# Tuning a helical minibinder against a Paenibacillus ESAT-6-like protein

The target was an ESAT-6-like protein from Paenibacillus, possibly a single domain of it. Its binding site ran mostly along helices, a long hydrophobic surface bordered by polar and charged side chains.

Target sequence: MTGRILISPEQVDQVANQFKLSGEQSQQIVATLTQAIQGMEGQWEGMTKQRFFQQFQEASKEMQLFIQTLNSINQELTAISTKFRTVDQNR

Starting binder, 74 residues: SNKDLKKVLRDPEKAMKYLKKFKSVLEDSLSDARKDKNGEGDADILEDIIDGPVKDMFELLQEFYDEIEDIVNQ

The predicted pose of the binder on its target:
């Protein structure tokens, strides 16, 4: 984001779309890490792998909360742009 | 308007908190992969994620937060 001021419905929609795309990218990151972890599990033995696997399960929960929050931002911005368009039309 | 925009500040703060916890696990995993003789490929994947999309998401959230904060405090 290039430091734009959020002053028009079009600018708000552009920012909302960035958060939507970031949420989709975040889901792909989780999938990529899951595949990488499965590969590492076959190569790693002992307590270090067990600790990492448990931490990754917690990290995946944090990423789901992150994705949920990005979707919330997208929804909030979409509601704001709708309000801006309604006010502009009633002028 | 400013009232609605103040509420919006809460979500990027929460998002950055969650992303920071996720990044910390990735950094620990990167350290472990670098110590493993067979971990170079996994380390490359983790580095690419940390320095690419995770960094980009922090920048997006910080810029969004700063922009809204400026509007609210005018």
């Amino acid at each position: 984001m290039t430091g734009r001021i959020l002053i028009s419905p079009e600018q708000v929609d552009q920012v909302a779309n960035q958060f939507k795309l970031s949420g989709e990218q975040s889901q792909q990151i989780v999938a990529t890490l899951t595949q990488a972890i499965q590969g590492m599990e076959g190569q790693w033995e002992g307590m270090t792998k067990q600790r990492f696997f448990q931490q990754f399960q917690e990290a995946s929960k944090e990423m789901q909360l992150f994705i949920q929050t990005l979707n919330s931002i997208n929804q909030e911005l979409t509601a704001i742009s709708t309000k801006f368009r309604t006010v502009d039309q009633n002028r | 308007s400013n009232k609605d925009l103040k509420k919006v500040l809460r979500d990027p703060e929460k998002a950055m908190k969650y992303l920071k916890k996720f990044k910390s696990v990735l950094e620990d995993s990167l350290s472990d992969a670098r110590k493993d003789k067979n971990g170079e490929g996994d380390a490359d994947i983790l580095e690419d994620i940390i320095d690419g999309p995770v960094k980009d998401m922090f920048e997006l959230l910080q810029e969004f937060y700063d922009e809204i904060e400026d509007i609210v405090n005018q």

All structures and binding outcomes here were predicted by computer, not measured. Each design was made from the running best, initially the starting binder, and compared with it.

## L60->N

Binder L60, on helix 2, lay against target Q18 and F19. The L60->N form was predicted to grip the target less tightly. It could not be placed reliably, so its contacts were unknown, but a polar amide probably suited the aromatic neighbor poorly.

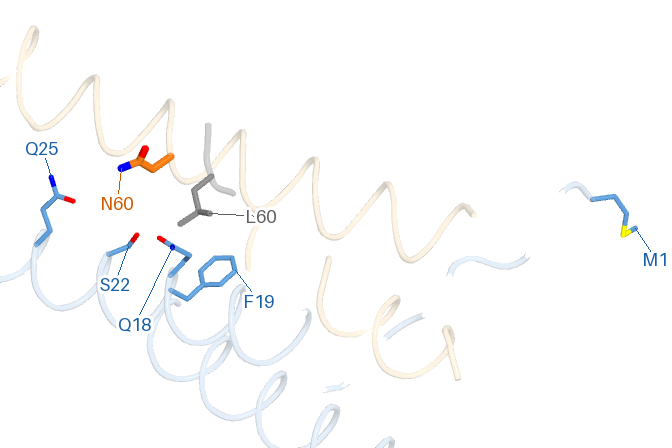
L60->N near target Q18, F19 and S22, with the old side chain gray, the new one orange and target residues blue. Throughout, dashed lines are the polar contacts of just the one model drawn; only those that persist from model to model count as bonds in the text.

## L60->V

The same leucine, touching target Q18 and F19, became valine. This variant's affinity was estimated to be lower than that of the running best. V60 reached only F19, and binder D32 lost its salt bridge to target R51. Leucine's length apparently mattered as well as its hydrophobicity.

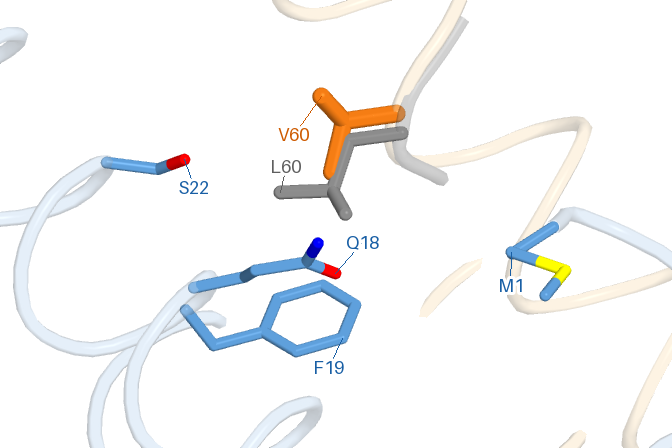
L60->V beside target Q18, F19 and S22.

## P12->I

Binder P12, in helix 1, touched target I73. Relative to the running best, P12->I made a far better predicted binder, and it was carried forward.

I12 met target F19 instead. Binder K7, V8 and K14 gained contacts with target E76, L77 and T69, respectively, although binder D11 lost its hydrogen bond to target S72. Replacing proline may have regularized the helix while supplying a larger hydrophobic side chain.

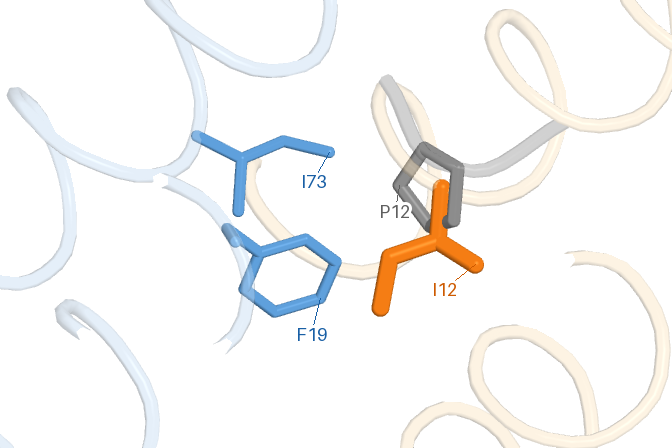
P12->I with target F19 and I73.

## F22->M

Binder F22, in helix 1, spanned target I29, L33, A59 and M63. In the prediction, F22->M left the binder holding on much less tightly. Methionine retained only M63, suggesting that a flexible chain could not fill the space of the broad ring.

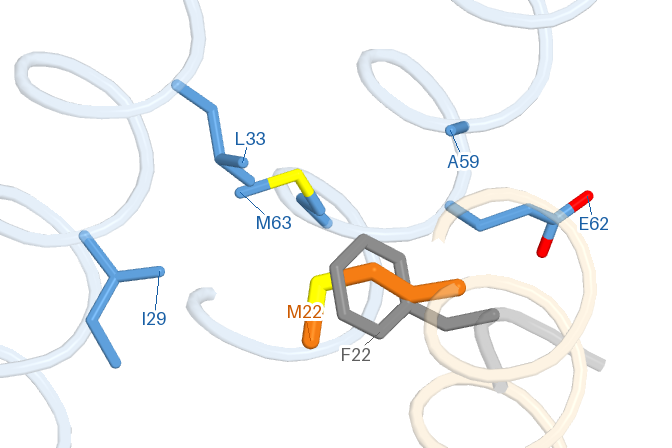
F22->M among target I29, L33, A59 and M63.

## F22->L and M57->L

This design changed that same ring together with binder M57, which touched target Q25, S26, I29 and F66 from helix 2. The computed verdict was a much worse binder.

L22 kept target A59 and M63 but missed I29 and L33, while L57 contacted target S22, S26 and F66. Losing the ring's reach would fit the previous design, though the two mutations were not separated.

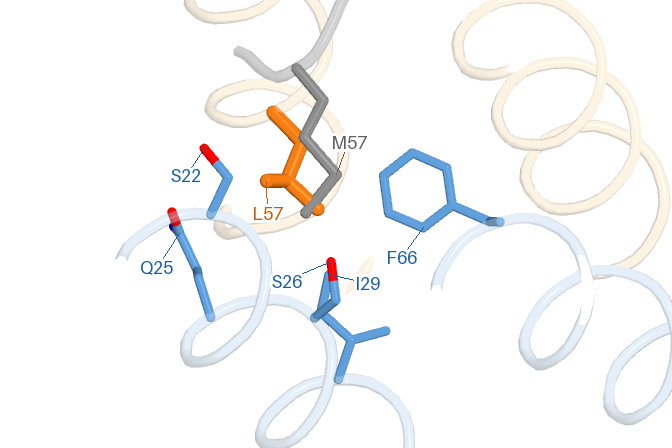
M57->L with target S22, Q25, S26, I29 and F66.

## L19->A

Binder L19, in helix 1, rested on target F66. The L19->A form was modelled as gripping less tightly. Alanine still touched F66, but binder I49 lost target I29, and binder M57 lost target Q25 and S26. Leucine's bulk may have helped support the packing of helix 2.

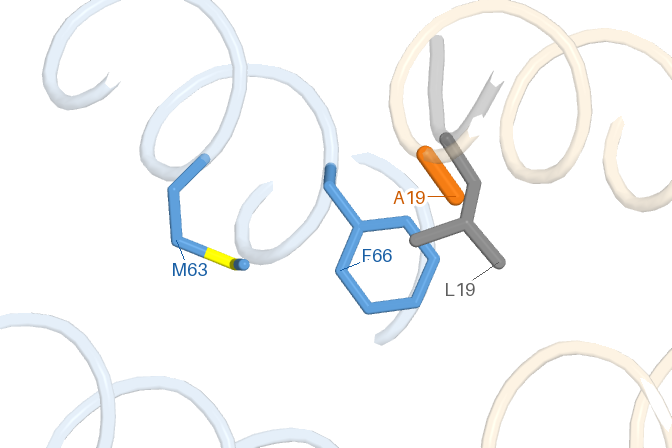
L19->A beside target M63 and F66.

## A15->Q

Binder A15, in helix 1, sat against target F66 and T69. The A15->Q variant's estimated affinity fell far below that of the running best. No dependable bound arrangement emerged. Glutamine was plausibly too large for a spot where the helices approached closely.

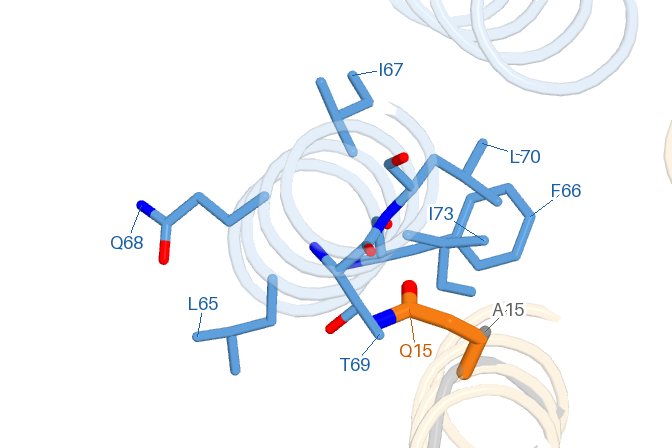
A15->Q laid onto the earlier design's pose, near target F66, T69, L70 and I73.

## A15->M

Methionine was next to replace the alanine facing target F66 and T69. Relative to the running best, this made a far poorer predicted binder, again without a trustworthy placement. Since a hydrophobic replacement also suffered, size seemed a likelier problem than polarity.

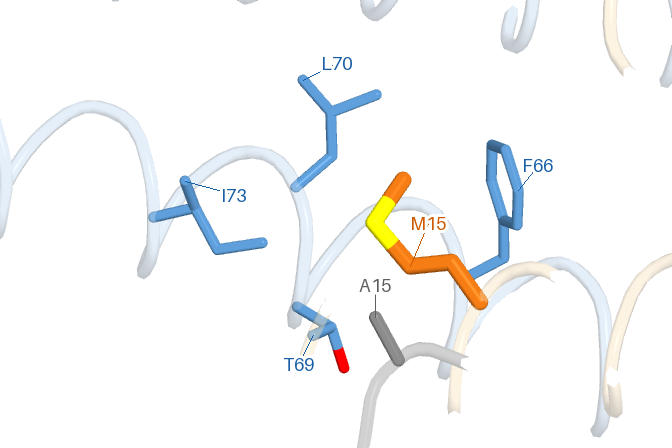
A15->M with target F66, T69, L70 and I73.

## L5->I and F64->P

Binder L5, in helix 1, only grazed target I80, while binder F64, in helix 2, contacted target V15, Q18 and F19. The pair was expected to leave binding about as tight as before, and was not kept.

The binder shifted, with its I5 on target I7 and its P64 on target F19. Binder F22 and L26 picked up target F56 and F52, respectively, perhaps offsetting contacts lost elsewhere. Proline usually disturbs helices, so this was weak grounds for using it here.

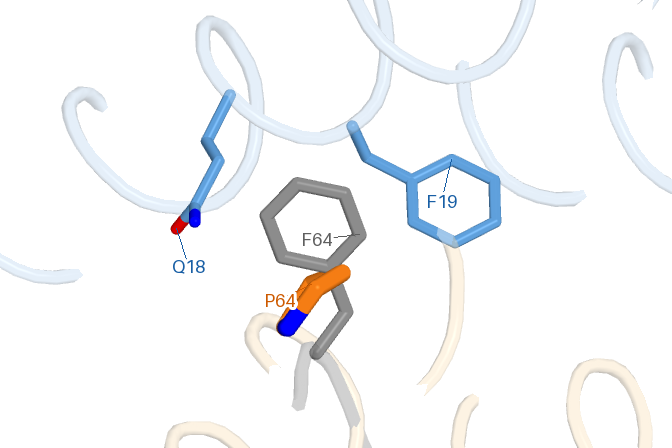
F64->P near target Q18 and F19, with the old binder laid onto the new pose.

## A15->H

Binder A15, tucked against target F66 and T69, became histidine. The prediction was a much worse binder. H15 touched only F66, the binder moved, and its D4 lost the salt bridge to target K83. Crowding would account for all three substitutions here.

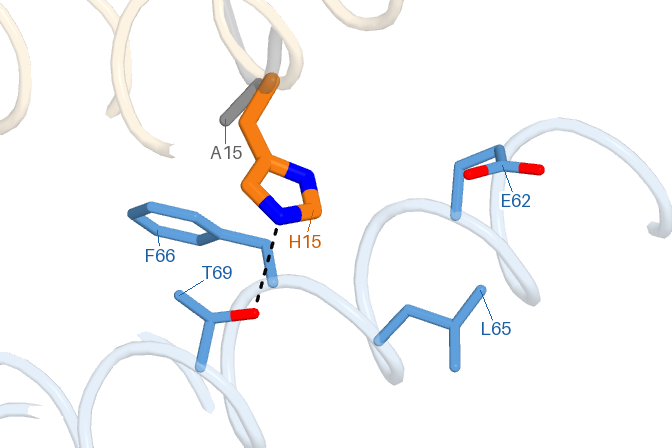
A15->H near target L65, F66 and T69, with the old binder laid onto the new pose.

## L19->K

This mutation put a charge where binder L19 met target F66. The L19->K form was predicted to grip far less tightly. Lysine still reached F66, but binder K14 lost target T69 and binder F22 lost target I29. Burying a charge in hydrophobic surroundings was probably costly.

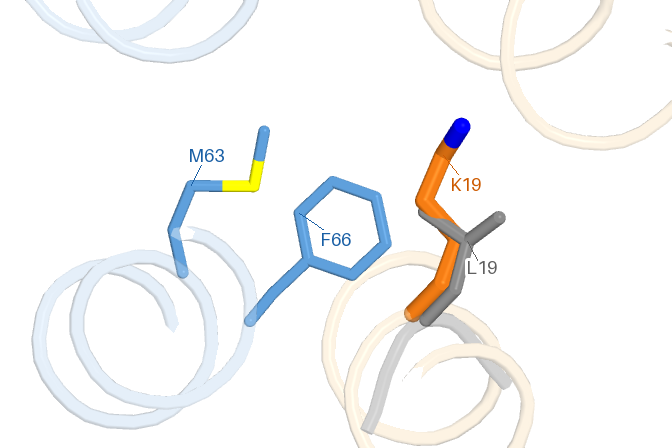
L19->K beside target M63 and F66.

## L19->F

The leucine on target F66 was then swapped for an aromatic ring. Affinity was estimated to be close to that of the running best, so leucine stayed. Binder F19 touched both M63 and F66 of the target, with mixed gains and losses elsewhere. The position seemed to want a sizeable hydrophobe, with some freedom of shape.

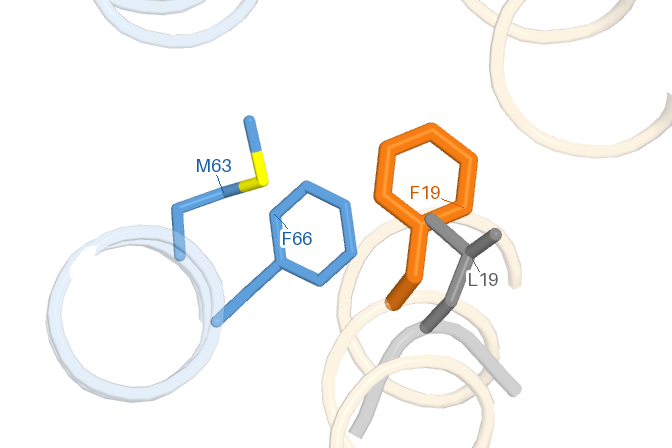
L19->F beside target M63 and F66.

## V25->I and F64->I

Binder V25, in helix 1, contacted target Q55, E58 and A59, and binder F64 contacted target V15, Q18 and F19. Together the mutations made a better predicted binder than the running best, and both were carried forward.

I25 kept the same partners, while I64 kept V15 and F19 but gave up Q18. Fuller packing at 25 or an easier fit at 64 could have helped, but neither mutation was tested alone.

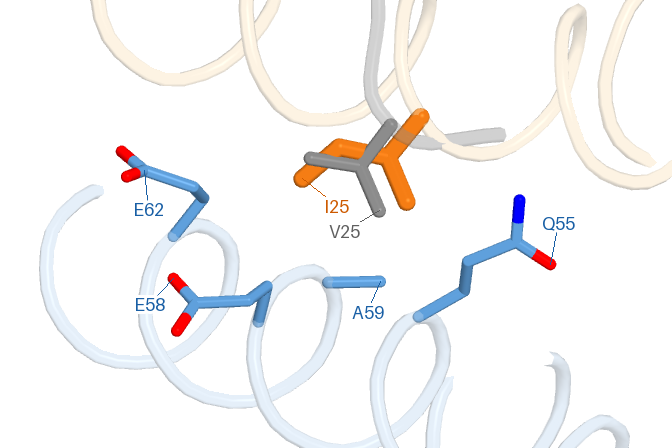
V25->I with target Q55, E58 and A59.

## D11->N

Binder D11, in helix 1, touched target I73 and sat near the like charge of target E76. As modelled, D11->N left binding about as tight, and it was not adopted. N11 kept I73 and hydrogen-bonded to E76, so the apparent repulsion had probably cost little.

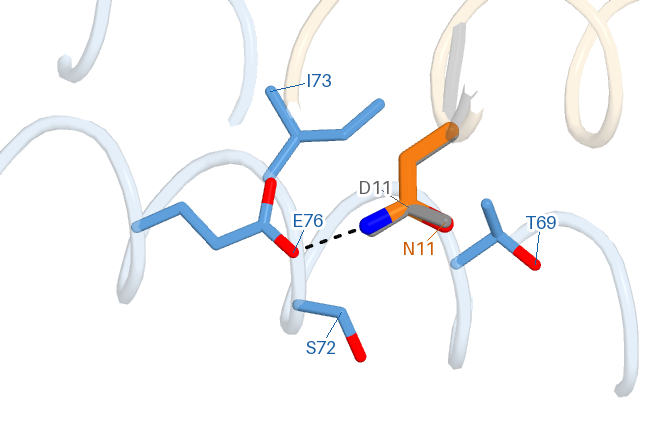
D11->N near target S72, I73 and E76.

## D11->S

Serine replaced the same aspartate beside target I73 and E76. This was computed to be a neutral change, and D11 remained. S11 also touched I73 and hydrogen-bonded to E76, while binder K7 lost its salt bridge to E76. The position appeared to accept various small polar residues.

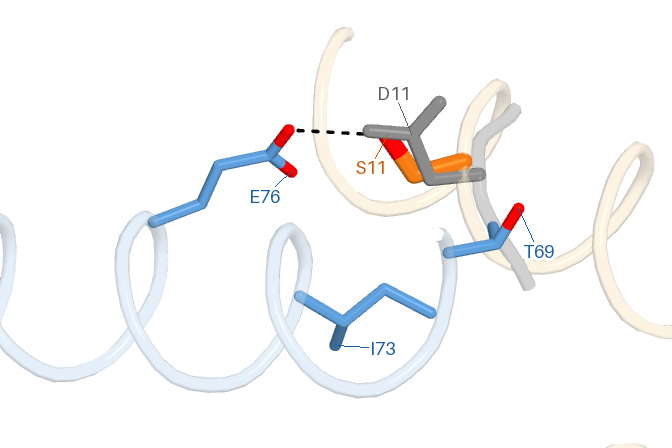
D11->S near target T69, I73 and E76.

## V8->N

Binder V8, in helix 1, leaned on target L77. The V8->N form was expected to grip much less tightly. Asparagine hydrogen-bonded to target E76 and no longer touched L77. A polar bond competing with water was probably poor compensation for hydrophobic packing.

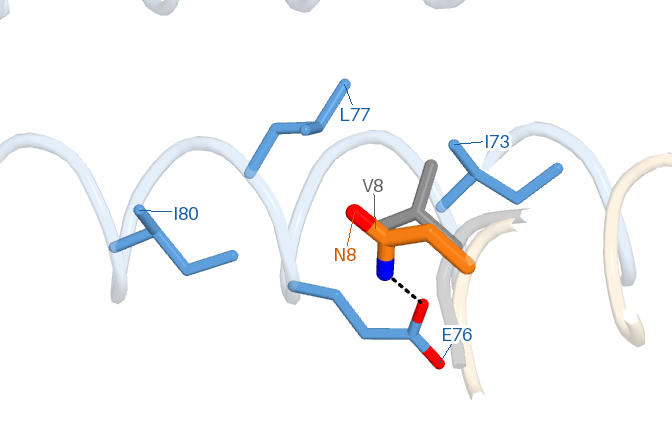
V8->N among target I73, E76, L77 and I80.

## D42->P

Binder D42, near the start of helix 2, lay against target M40 and W44. The D42->P variant's affinity was estimated to be higher than that of the running best, and the mutation was kept.

Proline held both contacts. Binder A33 gained target W44, and binder loop residue N38 formed hydrogen bonds to the target Q43 backbone and, through its own backbone, to W44. Proline often fits a helix's first turn, and here it may have steadied the loop while removing a charge from a nonpolar patch.

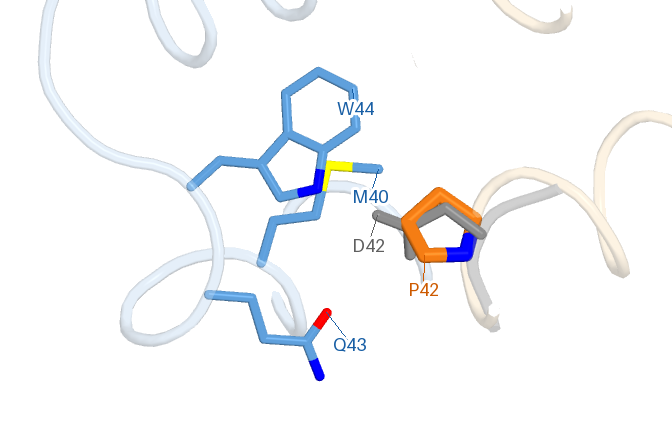
D42->P with target M40, Q43 and W44.

## K21->H and A33->Y

In helix 1, binder K21 touched target E62 and binder A33 touched target W44. The pair gave a predicted binder roughly equivalent to the running best and was left behind.

H21 hydrogen-bonded to E62, and Y33 reached target F52 as well as W44. However, the hydrogen bonds from binder N38 disappeared, as did binder P42's contact with W44. Gains and losses may have cancelled.

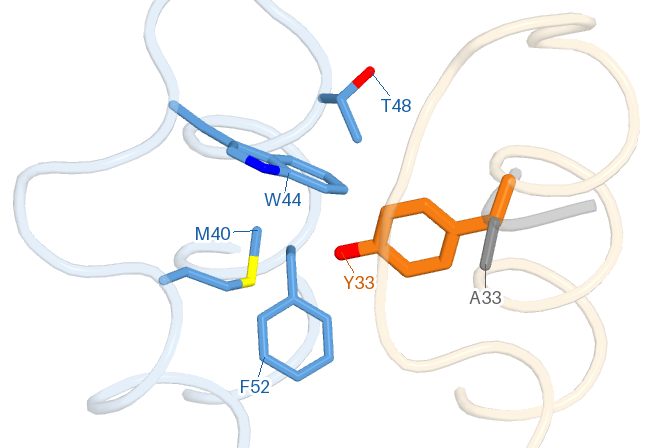
A33->Y among target M40, W44, T48 and F52.

## Y18->R

Binder Y18, in helix 1, covered target L65 and F66. By prediction, Y18->R left the binder holding about as tightly, so tyrosine stayed. Arginine kept both contacts and added a salt bridge to target E62. Its long chain probably stood in for the ring, with the charge pair adding little.

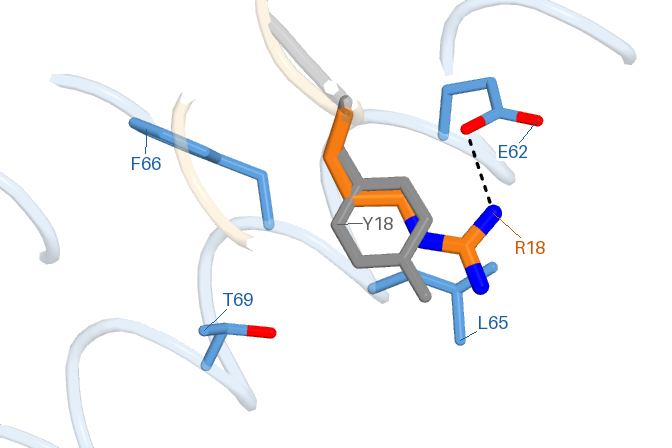
Y18->R with target E62, L65 and F66.

## The overall best design

The best design carried P12->I, V25->I, D42->P and F64->I. It was predicted to bind far better than the start, with a confidently modelled interface.

Final sequence: SNKDLKKVLRDIEKAMKYLKKFKSILEDSLSDARKDKNGEGPADILEDIIDGPVKDMFELLQEIYDEIEDIVNQ

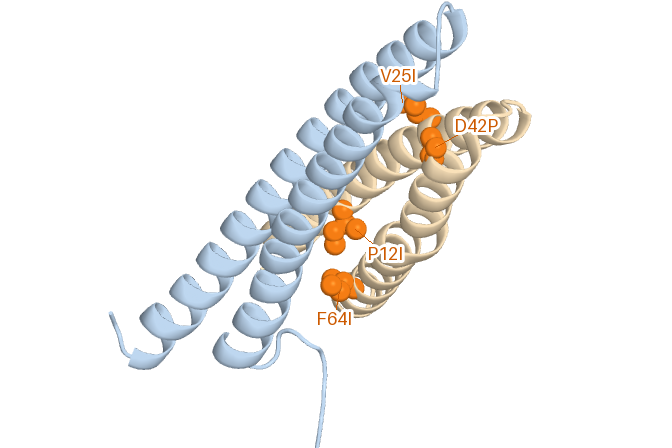
The whole final complex, with the target pale blue, the binder pale orange and side chains that differ from the start as orange spheres.

## What this target wants from a binder

The predictions favored a closely fitted hydrophobic face. At its center, they preferred a small alanine at binder position 15 and a large hydrophobe at 19, both against target F66, plus phenylalanine at 22 to span target I29, L33, A59 and M63. Toward one end, they favored binder V8 on target L77, I12 on target F19, and leucine at 60 beside target Q18. Isoleucines at binder positions 25 and 64 were favored as a pair, and proline at 42 suited target M40 and W44 at the other end.

They disfavored enlarging binder residue 15, shrinking or charging 19, removing the ring at 22, shortening 60, and putting asparagine at 8 or 60. Designs with new hydrogen bonds or salt bridges from binder positions 11, 18 and 21 showed no clear predicted gain, so hydrophobic fit and backbone shape looked like the better places to spend effort.